# Mutating a minibinder against a Paenibacillus GIY-YIG nuclease family protein

The target was a GIY-YIG nuclease family protein from Paenibacillus.

Target sequence: MDKERKKALAAEYVLSERPAGVFRLVHVESGKSFVGTAPDVNAMKNRLLFQLKMGSNWIKPLQNDWNEYGEDAFRYEVLELFTPPEDGMYNLKKELERMEFEWLERLQPYGDKGYNKPPHDS

Starting binder sequence: MTEEERLKEAMDRLEERYEEFKEAGNEDIEALRRALQEIIDEAEAQGLSEESLQMLRDEKGFLLFDYFSQ

A model of the two together, with the target as the first chain:
């Protein structure tokens, strides 16, 4: 009953045709980046930029650089869109986590290179 | 008050109402649905733009995704 309702709402969300994927926000001059995933990278762009504009983003180094350099100093990029398998079931969160891990390994956006916290439980 | 400030207040209230509905015994998904509908209704009454209303609707998707994935 409760499990079936949760599955129905989750299925409805997953079945909505949203551009899920991996994104980054880059401080262009320094090259520092933040890499993340979203179930909708277009909606995520608006959400992230709004949070930063209002001073409410949880990643304080990113918020600090945003406050210092301004919106025009940053570029939002979609790194990879998730492609649902044609005939298979999938877990969107697990798929996005796999994609994120690969991009994090590639880009290493930590410390002086970016705003991500190093993974400790990935 | 600017529309952006009103939207931020609406998003903050969404989180508060979500927690309140959960404390009242609603399932997490239903609590979020009820909270969002209430906040959307209030934002419409305040005259927030369709752009702002869409950001509130999009927030539902993000919060549901986080819940589903836990």
């Amino acid at each position: 009953m409760d499990k079936e309702r949760k599955k129905a709402l989750a299925a409805e969300y997953v079945l909505s045709e949203r551009p899920a994927g991996v994104f980054r926000l880059v401080h262009v001059e320094s090259g520092k980046s933040f890499v993340g995933t979203a179930p909708d990278v277009n909606a995520m762009k608006n959400r992230l930029l709004f949070q930063l504009k209002m001073g409410s983003n949880w990643i304080k180094p990113l918020q600090n650089d945003w406050n210092e350099y301004g919106e025009d100093a940053f570029r939002y990029e979609v790194l990879e869109l998730f492609t649902p398998p044609e005939d298979g079931m999938y877990n969107l969160k697990k798929e996005l986590e796999r994609m994120e891990f690969e991009w994090l390994e590639r880009l290493q956006p930590y410390g002086d290179k970016g705003y991500n916290k190093p993974p400790h439980d990935s | 008050m600017t529309e952006e400030e009103r939207l931020k207040e609406a998003m903050d209230r969404l989180e508060e109402r979500y927690e309140e509905f959960k404390e009242a015994g609603n399932e997490d998904i239903e609590a979020l649905r009820r909270a969002l509908q209430e906040i959307i209704d209030e934002a419409e009454a305040q005259g927030l733009s369709e752009e702002s209303l869409q950001m509130l609707r999009d927030e539902k998707g993000f919060l549901l995704f986080d819940y589903f994935s836990q």

All structures and binding effects here are computational predictions, with no experimental measurements behind them.

1. The first mutant made two changes to the binder: E to D at position 4 and G to F at position 61. The predicted outcome for binding was an improvement. In helix 3, G61 had offered a backbone hydrogen bond to target Y13, whereas the new ring lay against Y13, R18, P39 and D40. In helix 1, the shorter D4 kept the salt bridge to target K53 but lost touch with F50. The added ring surface was a plausible source of the gain, though neither mutation was tested alone. This became the parent sequence.

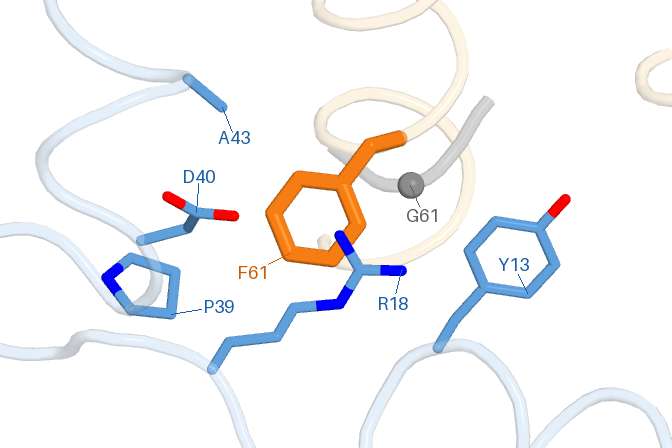
G to F at position 61 beside target Y13, R18, P39, D40 and A43, with the old side chain gray, the new one orange and target residues blue. These views use one predicted model apiece and draw its polar contacts as dashes; the text goes by what most predictions agree on, which may be fewer bonds.

2. Next came E to Q at position 27, Q to L at 54, F to R at 65 and F to Y at 68. Predicted affinity came out far behind the parent's, and the binder could not be placed reliably. In the parent, loop residue E27 had hydrogen-bonded to the backbone of target M1, and Q54 had grazed N46. F65 had rested on target V14 and P39, and F68 on L9, A10 and Y13. Bringing a charge and a hydroxyl to these largely nonpolar patches may have been costly.

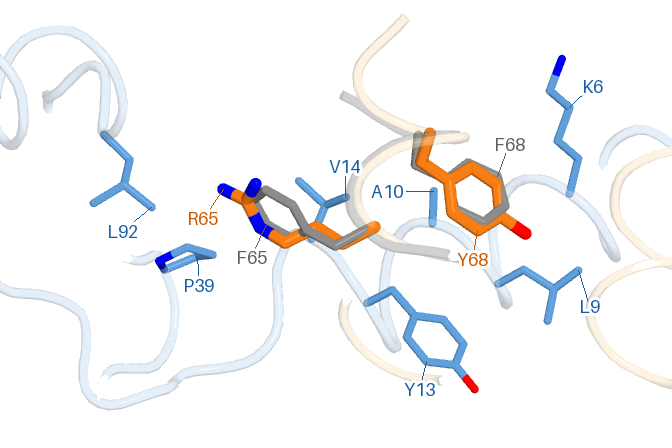
F to Y at 68 and F to R at 65, laid onto the parent's pose, near target L9, A10, Y13, V14 and P39.

3. On its own, D to R at position 58 was predicted to be severely detrimental to binding. D58, in helix 3, had sat against target A43 and hydrogen-bonded to N46, while the mutant had no dependable docked position. A long, positive side chain probably suited this spot poorly, with the target's own R47 close by.

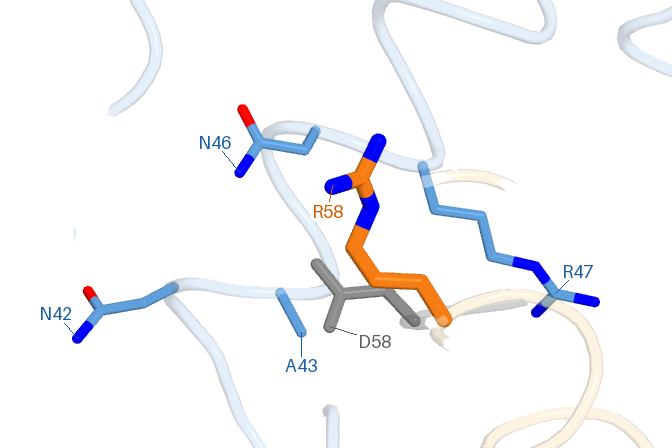
D to R at position 58, with target N42, A43, N46 and R47.

4. Position 59, also in helix 3, went from E to Q, and modelled binding declined. E59 had formed a salt bridge with target R47, while Q59 leaned on F50 instead. Because the two side chains are nearly the same size, the missing negative charge was the likely cause.

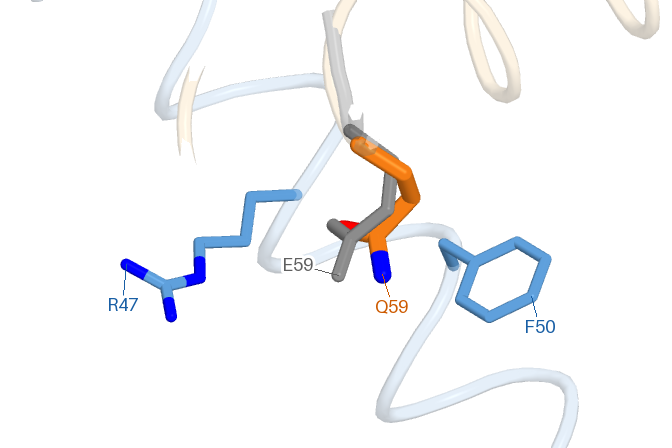
E to Q at position 59, with target R47 and F50.

5. This mutant combined D to V at position 4, M to V at 55, F to D at 68 and S to F at 69. Its computed affinity fell behind the parent's, and the binder shifted on the target. V4 touched target M54 but could not pair with K53. V55 only brushed F50, where the longer methionine had reached N46, L49 and K53. D68 kept just L9 from the patch its ring had covered. These losses apparently outweighed F69's new contact and backbone hydrogen bond with target K93.

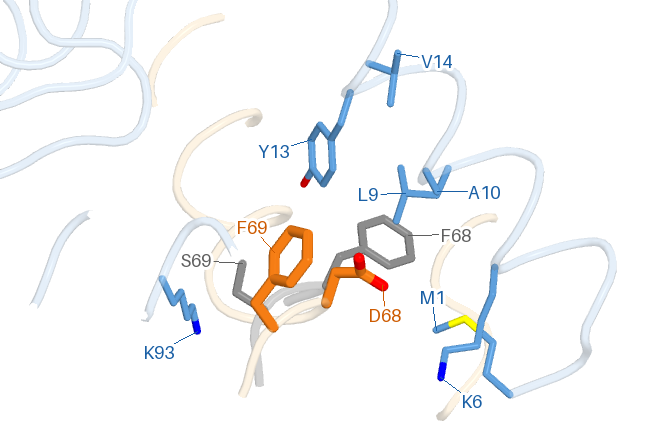
F to D at 68 and S to F at 69, with target L9, A10, Y13, V14 and K93.

6. Changing F to W at position 68, near the end of helix 3, was predicted to harm binding. The larger ring left target L9, A10 and Y13 for A11, and binder E27 lost its hydrogen bond to the target's M1. Tryptophan seemed too big to settle where phenylalanine had.

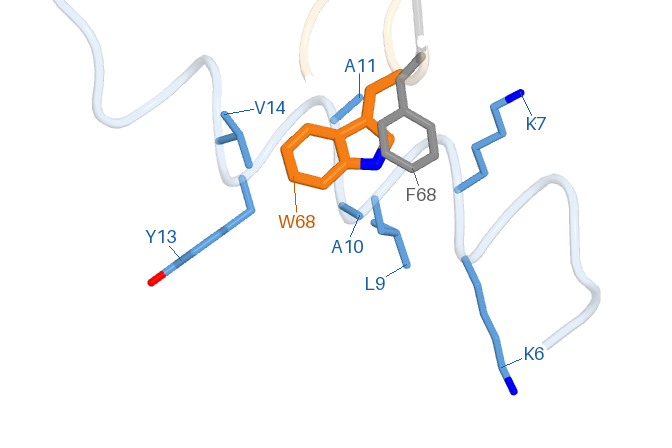
F to W at position 68, with target L9, A10, A11 and Y13.

7. The next mutation was F to L at position 62, and the predicted result was better binding. Leucine met the same target residues as the ring had: P39, A43, M44 and R47. Elsewhere, binder D4 gained contact with target F50 and binder F65 with L92, while contacts with L49 and N46 thinned. The smaller hydrophobic side chain may have let helix 3 seat more comfortably. This mutant became the parent sequence.

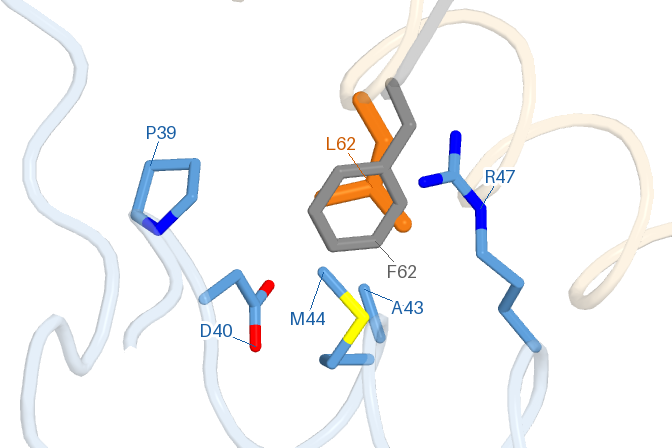
F to L at position 62, with target P39, D40, A43, M44 and R47.

8. With K changed to F at position 8, in helix 1, predicted affinity came out ahead. Lysine had lain across target F50 and M54. Phenylalanine kept both and extended to S56, and the binder's nearby D4 drew against K53 and M54. An aromatic ring was presumably a better partner than a charged chain for this greasy patch. The mutation was carried forward.

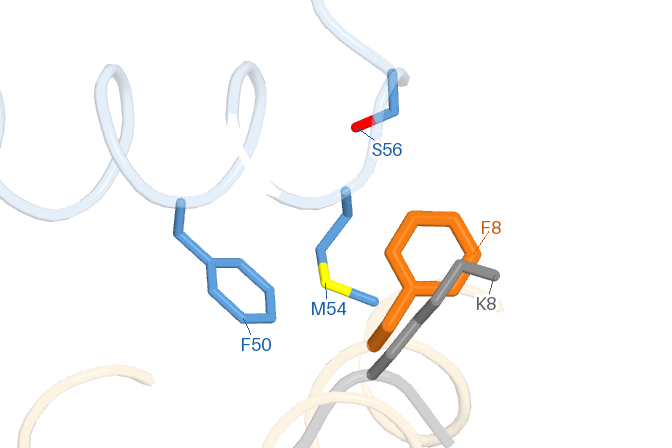
K to F at position 8, with target F50, M54 and S56.

9. Four mutations followed: D to W at position 4, M to V at 55, L to V at 64 and F to I at 65. Together they were predicted to be roughly neutral. The binder shifted, and W4 kept only target M54. V55 lost F50, V64 let go of Y13, and I65 held P39 without V14 or L92. A new salt bridge from binder D66 to target R47 and a hydrogen bond from binder D58 to N46 may have compensated. The parent sequence stayed.

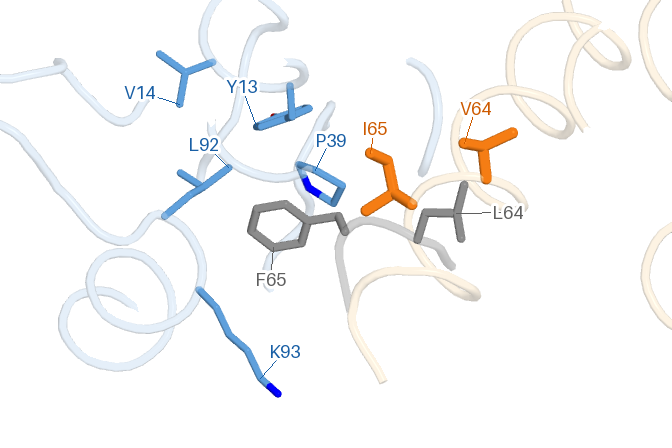
F to I at 65 and L to V at 64, with target Y13, V14, P39, L92 and K93.

10. Position 3, in helix 1, was changed from E to D. Modelled binding declined sharply. Neither residue made lasting contact with the target, but the neighboring D4 stopped nestling against target F50, K53 and M54. Aspartate favors helices less than glutamate does and might have unsettled this end of the helix, although the contacts did not explain so large a drop.

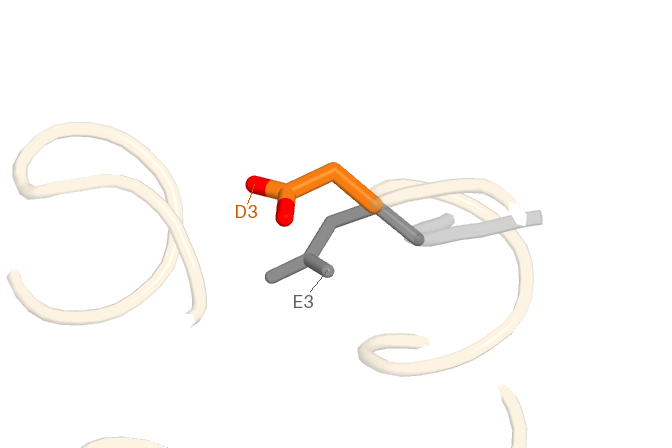
E to D at position 3, with no target residue close enough to draw.

11. Taken alone, D to W at position 4 came out behind the parent in predicted affinity. Tryptophan still covered target F50, K53 and M54, but gave up the salt bridge, and binder F8 lost S56. The charge pair probably helped, though mutant 9 had held level without it in a shifted pose. The added D58 and D66 interactions seen there appeared here too, so they were no guarantee of recovery.

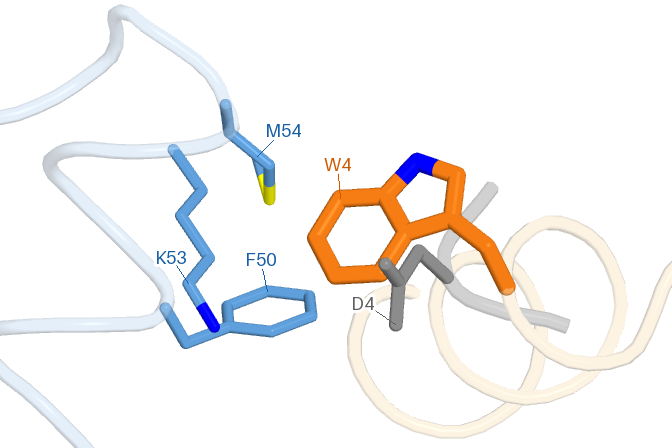
D to W at position 4, with target F50, K53 and M54.

12. Pairing D to I at position 4 with E to I at 27 was predicted to be detrimental. I4 merely skimmed target M54, losing F50 and the salt bridge to K53. At 27, a faint contact with the target's M1 disappeared. The larger contact loss was at position 4, but the two effects could not be separated.

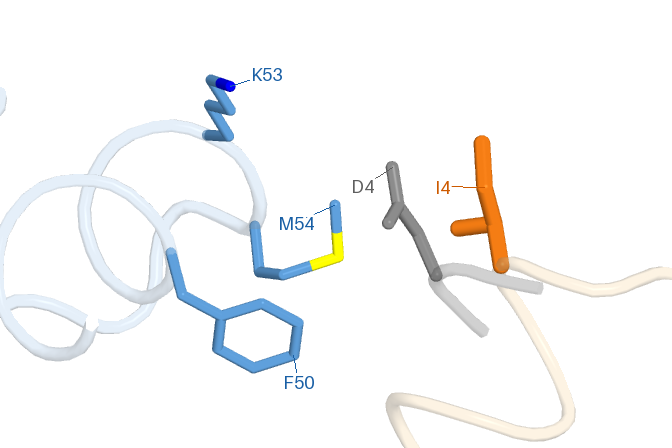
D to I at position 4, with target F50, K53 and M54.

13. This mutant carried M to Q at position 1, L to F at 64, F to Y at 65 and S to L at 69. The computed outcome was a decline. Position 1 stayed clear of the target, and F64 kept target Y13. Y65 retained P39 and L92 but lost V14, which L69 picked up as it left K93. Binder F68 also came off Y13, hinting that the bulkier set crowded the end of helix 3.

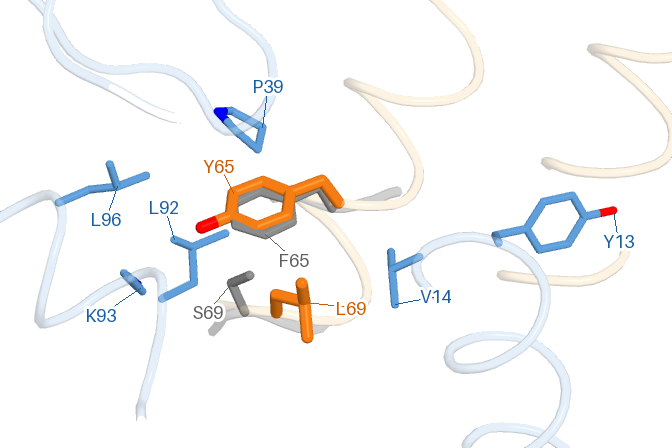
F to Y at 65 and S to L at 69, with target Y13, V14, P39, L92 and K93.

14. With D to V at position 58 and L to I at 62, predicted affinity dropped far below the parent's, and no trustworthy arrangement of the complex emerged. In the parent, D58 now formed a salt bridge with target R18, despite lying near the like-charged D40, and L62 sat among P39, A43, M44 and R47. Valine removed that charge, and both replacements branch close to the backbone, which may have strained helix 3.

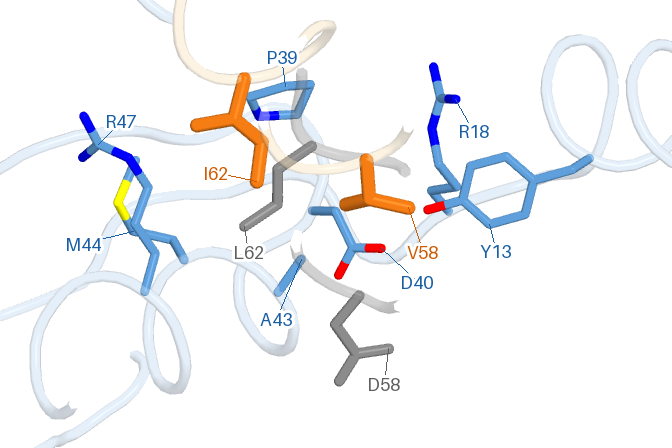
L to I at 62 and D to V at 58, with target R18, P39, D40, A43, M44 and R47.

15. The same pair then became D to Q at 58 and L to Q at 62. This was predicted to be very damaging, again leaving the binder's placement uncertain. Glutamine is comfortable in helices, so branching could not explain both results. Each mutant had removed the charge facing target R18, and this one also put a polar group into the largely hydrophobic site around P39, A43 and M44.

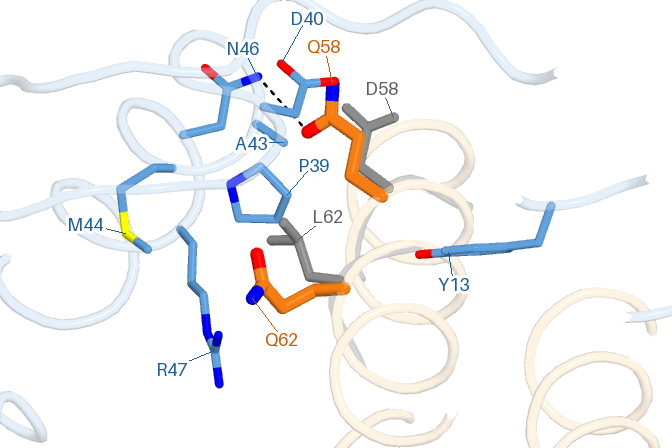
L to Q at 62 and D to Q at 58, with target P39, D40, A43, M44, N46 and R47.

16. The next mutations were E to I at position 9 and D to K at 12 in helix 1, N to K at loop position 26, and A to E at 31 in helix 2. Predicted binding improved. None of these positions touched the target consistently, before or after. Binder I29 gained target L9 and binder R33 moved away from the like-charged R5, while binder M11 lost F50. The benefit may have come indirectly through the binder's own fold or charge. All four were kept in the new parent sequence.

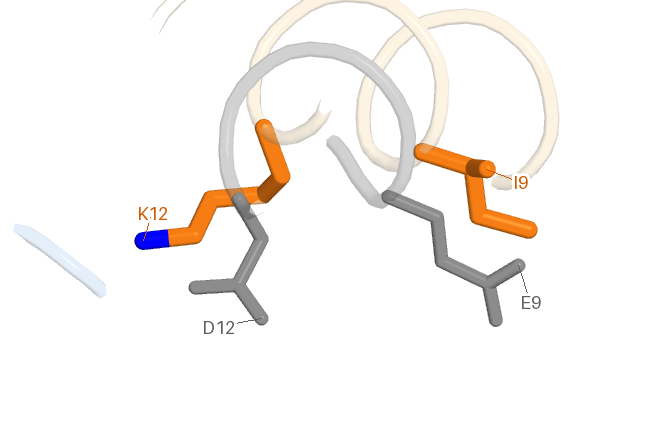
E to I at 9 and D to K at 12, with no target residue near enough to show.

17. Changing Y to W at position 67, in helix 3, left predicted affinity about even with the parent's. Tyrosine had lightly touched target M1 and K6, and tryptophan rested more fully on K6. This edge position seemed to tolerate either ring, and Y67 was retained.

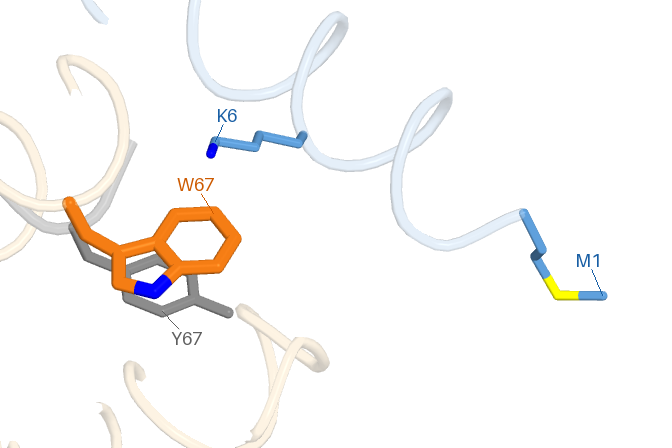
Y to W at position 67, with target M1 and K6.

18. Another mutant combined L to W at position 7, D to W at 58, L to W at 64 and F to Y at 65. It was predicted to be strongly detrimental, and the binder moved. W7 stayed on target F50, but W58 met N42, A43 and N46 with no salt bridge to R18. W64 traded Y13 for V14, and Y65 traded L92 for L15. Binder D4 lost its hold on target F50, K53 and M54, suggesting that the added bulk had pushed helix 1 out of place.

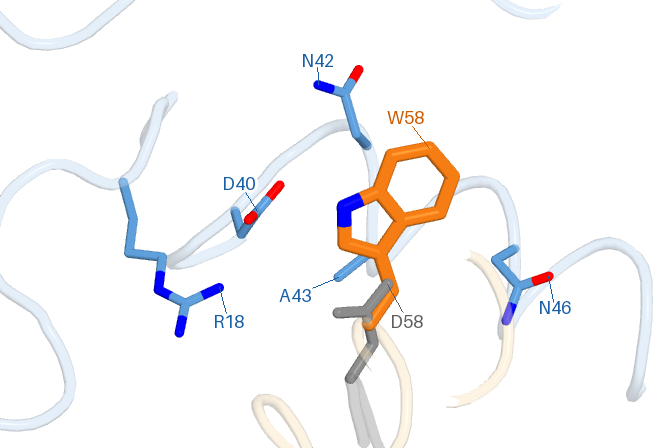
D to W at position 58, with target R18, D40, N42, A43 and N46.

The best design overall was mutant 16, which also inherited the mutations at positions 4, 8, 61 and 62. It was predicted to bind far better than the starting binder, with a confidently modelled interface.

Final binder sequence: MTEDERLFIAMKRLEERYEEFKEAGKEDIEELRRALQEIIDEAEAQGLSEESLQMLRDEKFLLLFDYFSQ

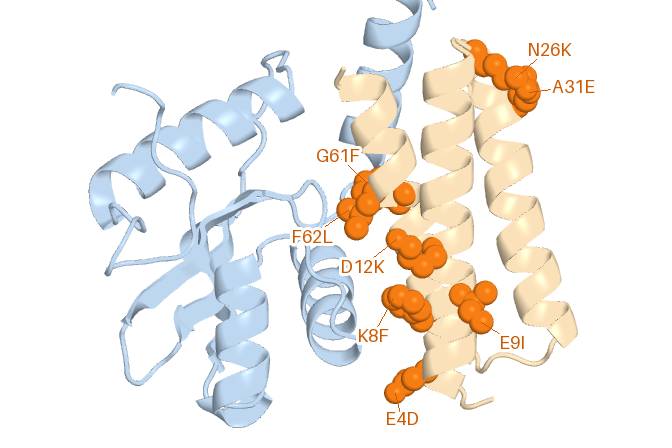
The final complex, with the target pale blue, the binder pale orange and side chains that differ from the start as orange spheres.

The predictions favored a binder with well-fitted hydrophobic side chains along helix 3. F61 covered target Y13, R18 and P39, while leucine did better than phenylalanine at 62, against P39, A43, M44 and R47. L64 and F68 shared target Y13, and F65 reached P39 and L92. A second patch, around target F50 and M54, favored phenylalanine over lysine at binder position 8, supported by L7 and M55.

The predictions also favored acidic residues facing the target's positive ones: D58 with R18, E59 with R47 and D4 with K53. Position 58 looked the most sensitive, since every mutant that replaced it fared far worse, although only arginine was tested alone. The changes to avoid, on this computed evidence, were removing those charges, enlarging F68 to tryptophan and shortening E3 to aspartate. Polar replacements at 62, 65 and 68 also looked unfavorable, but were seen only in combinations.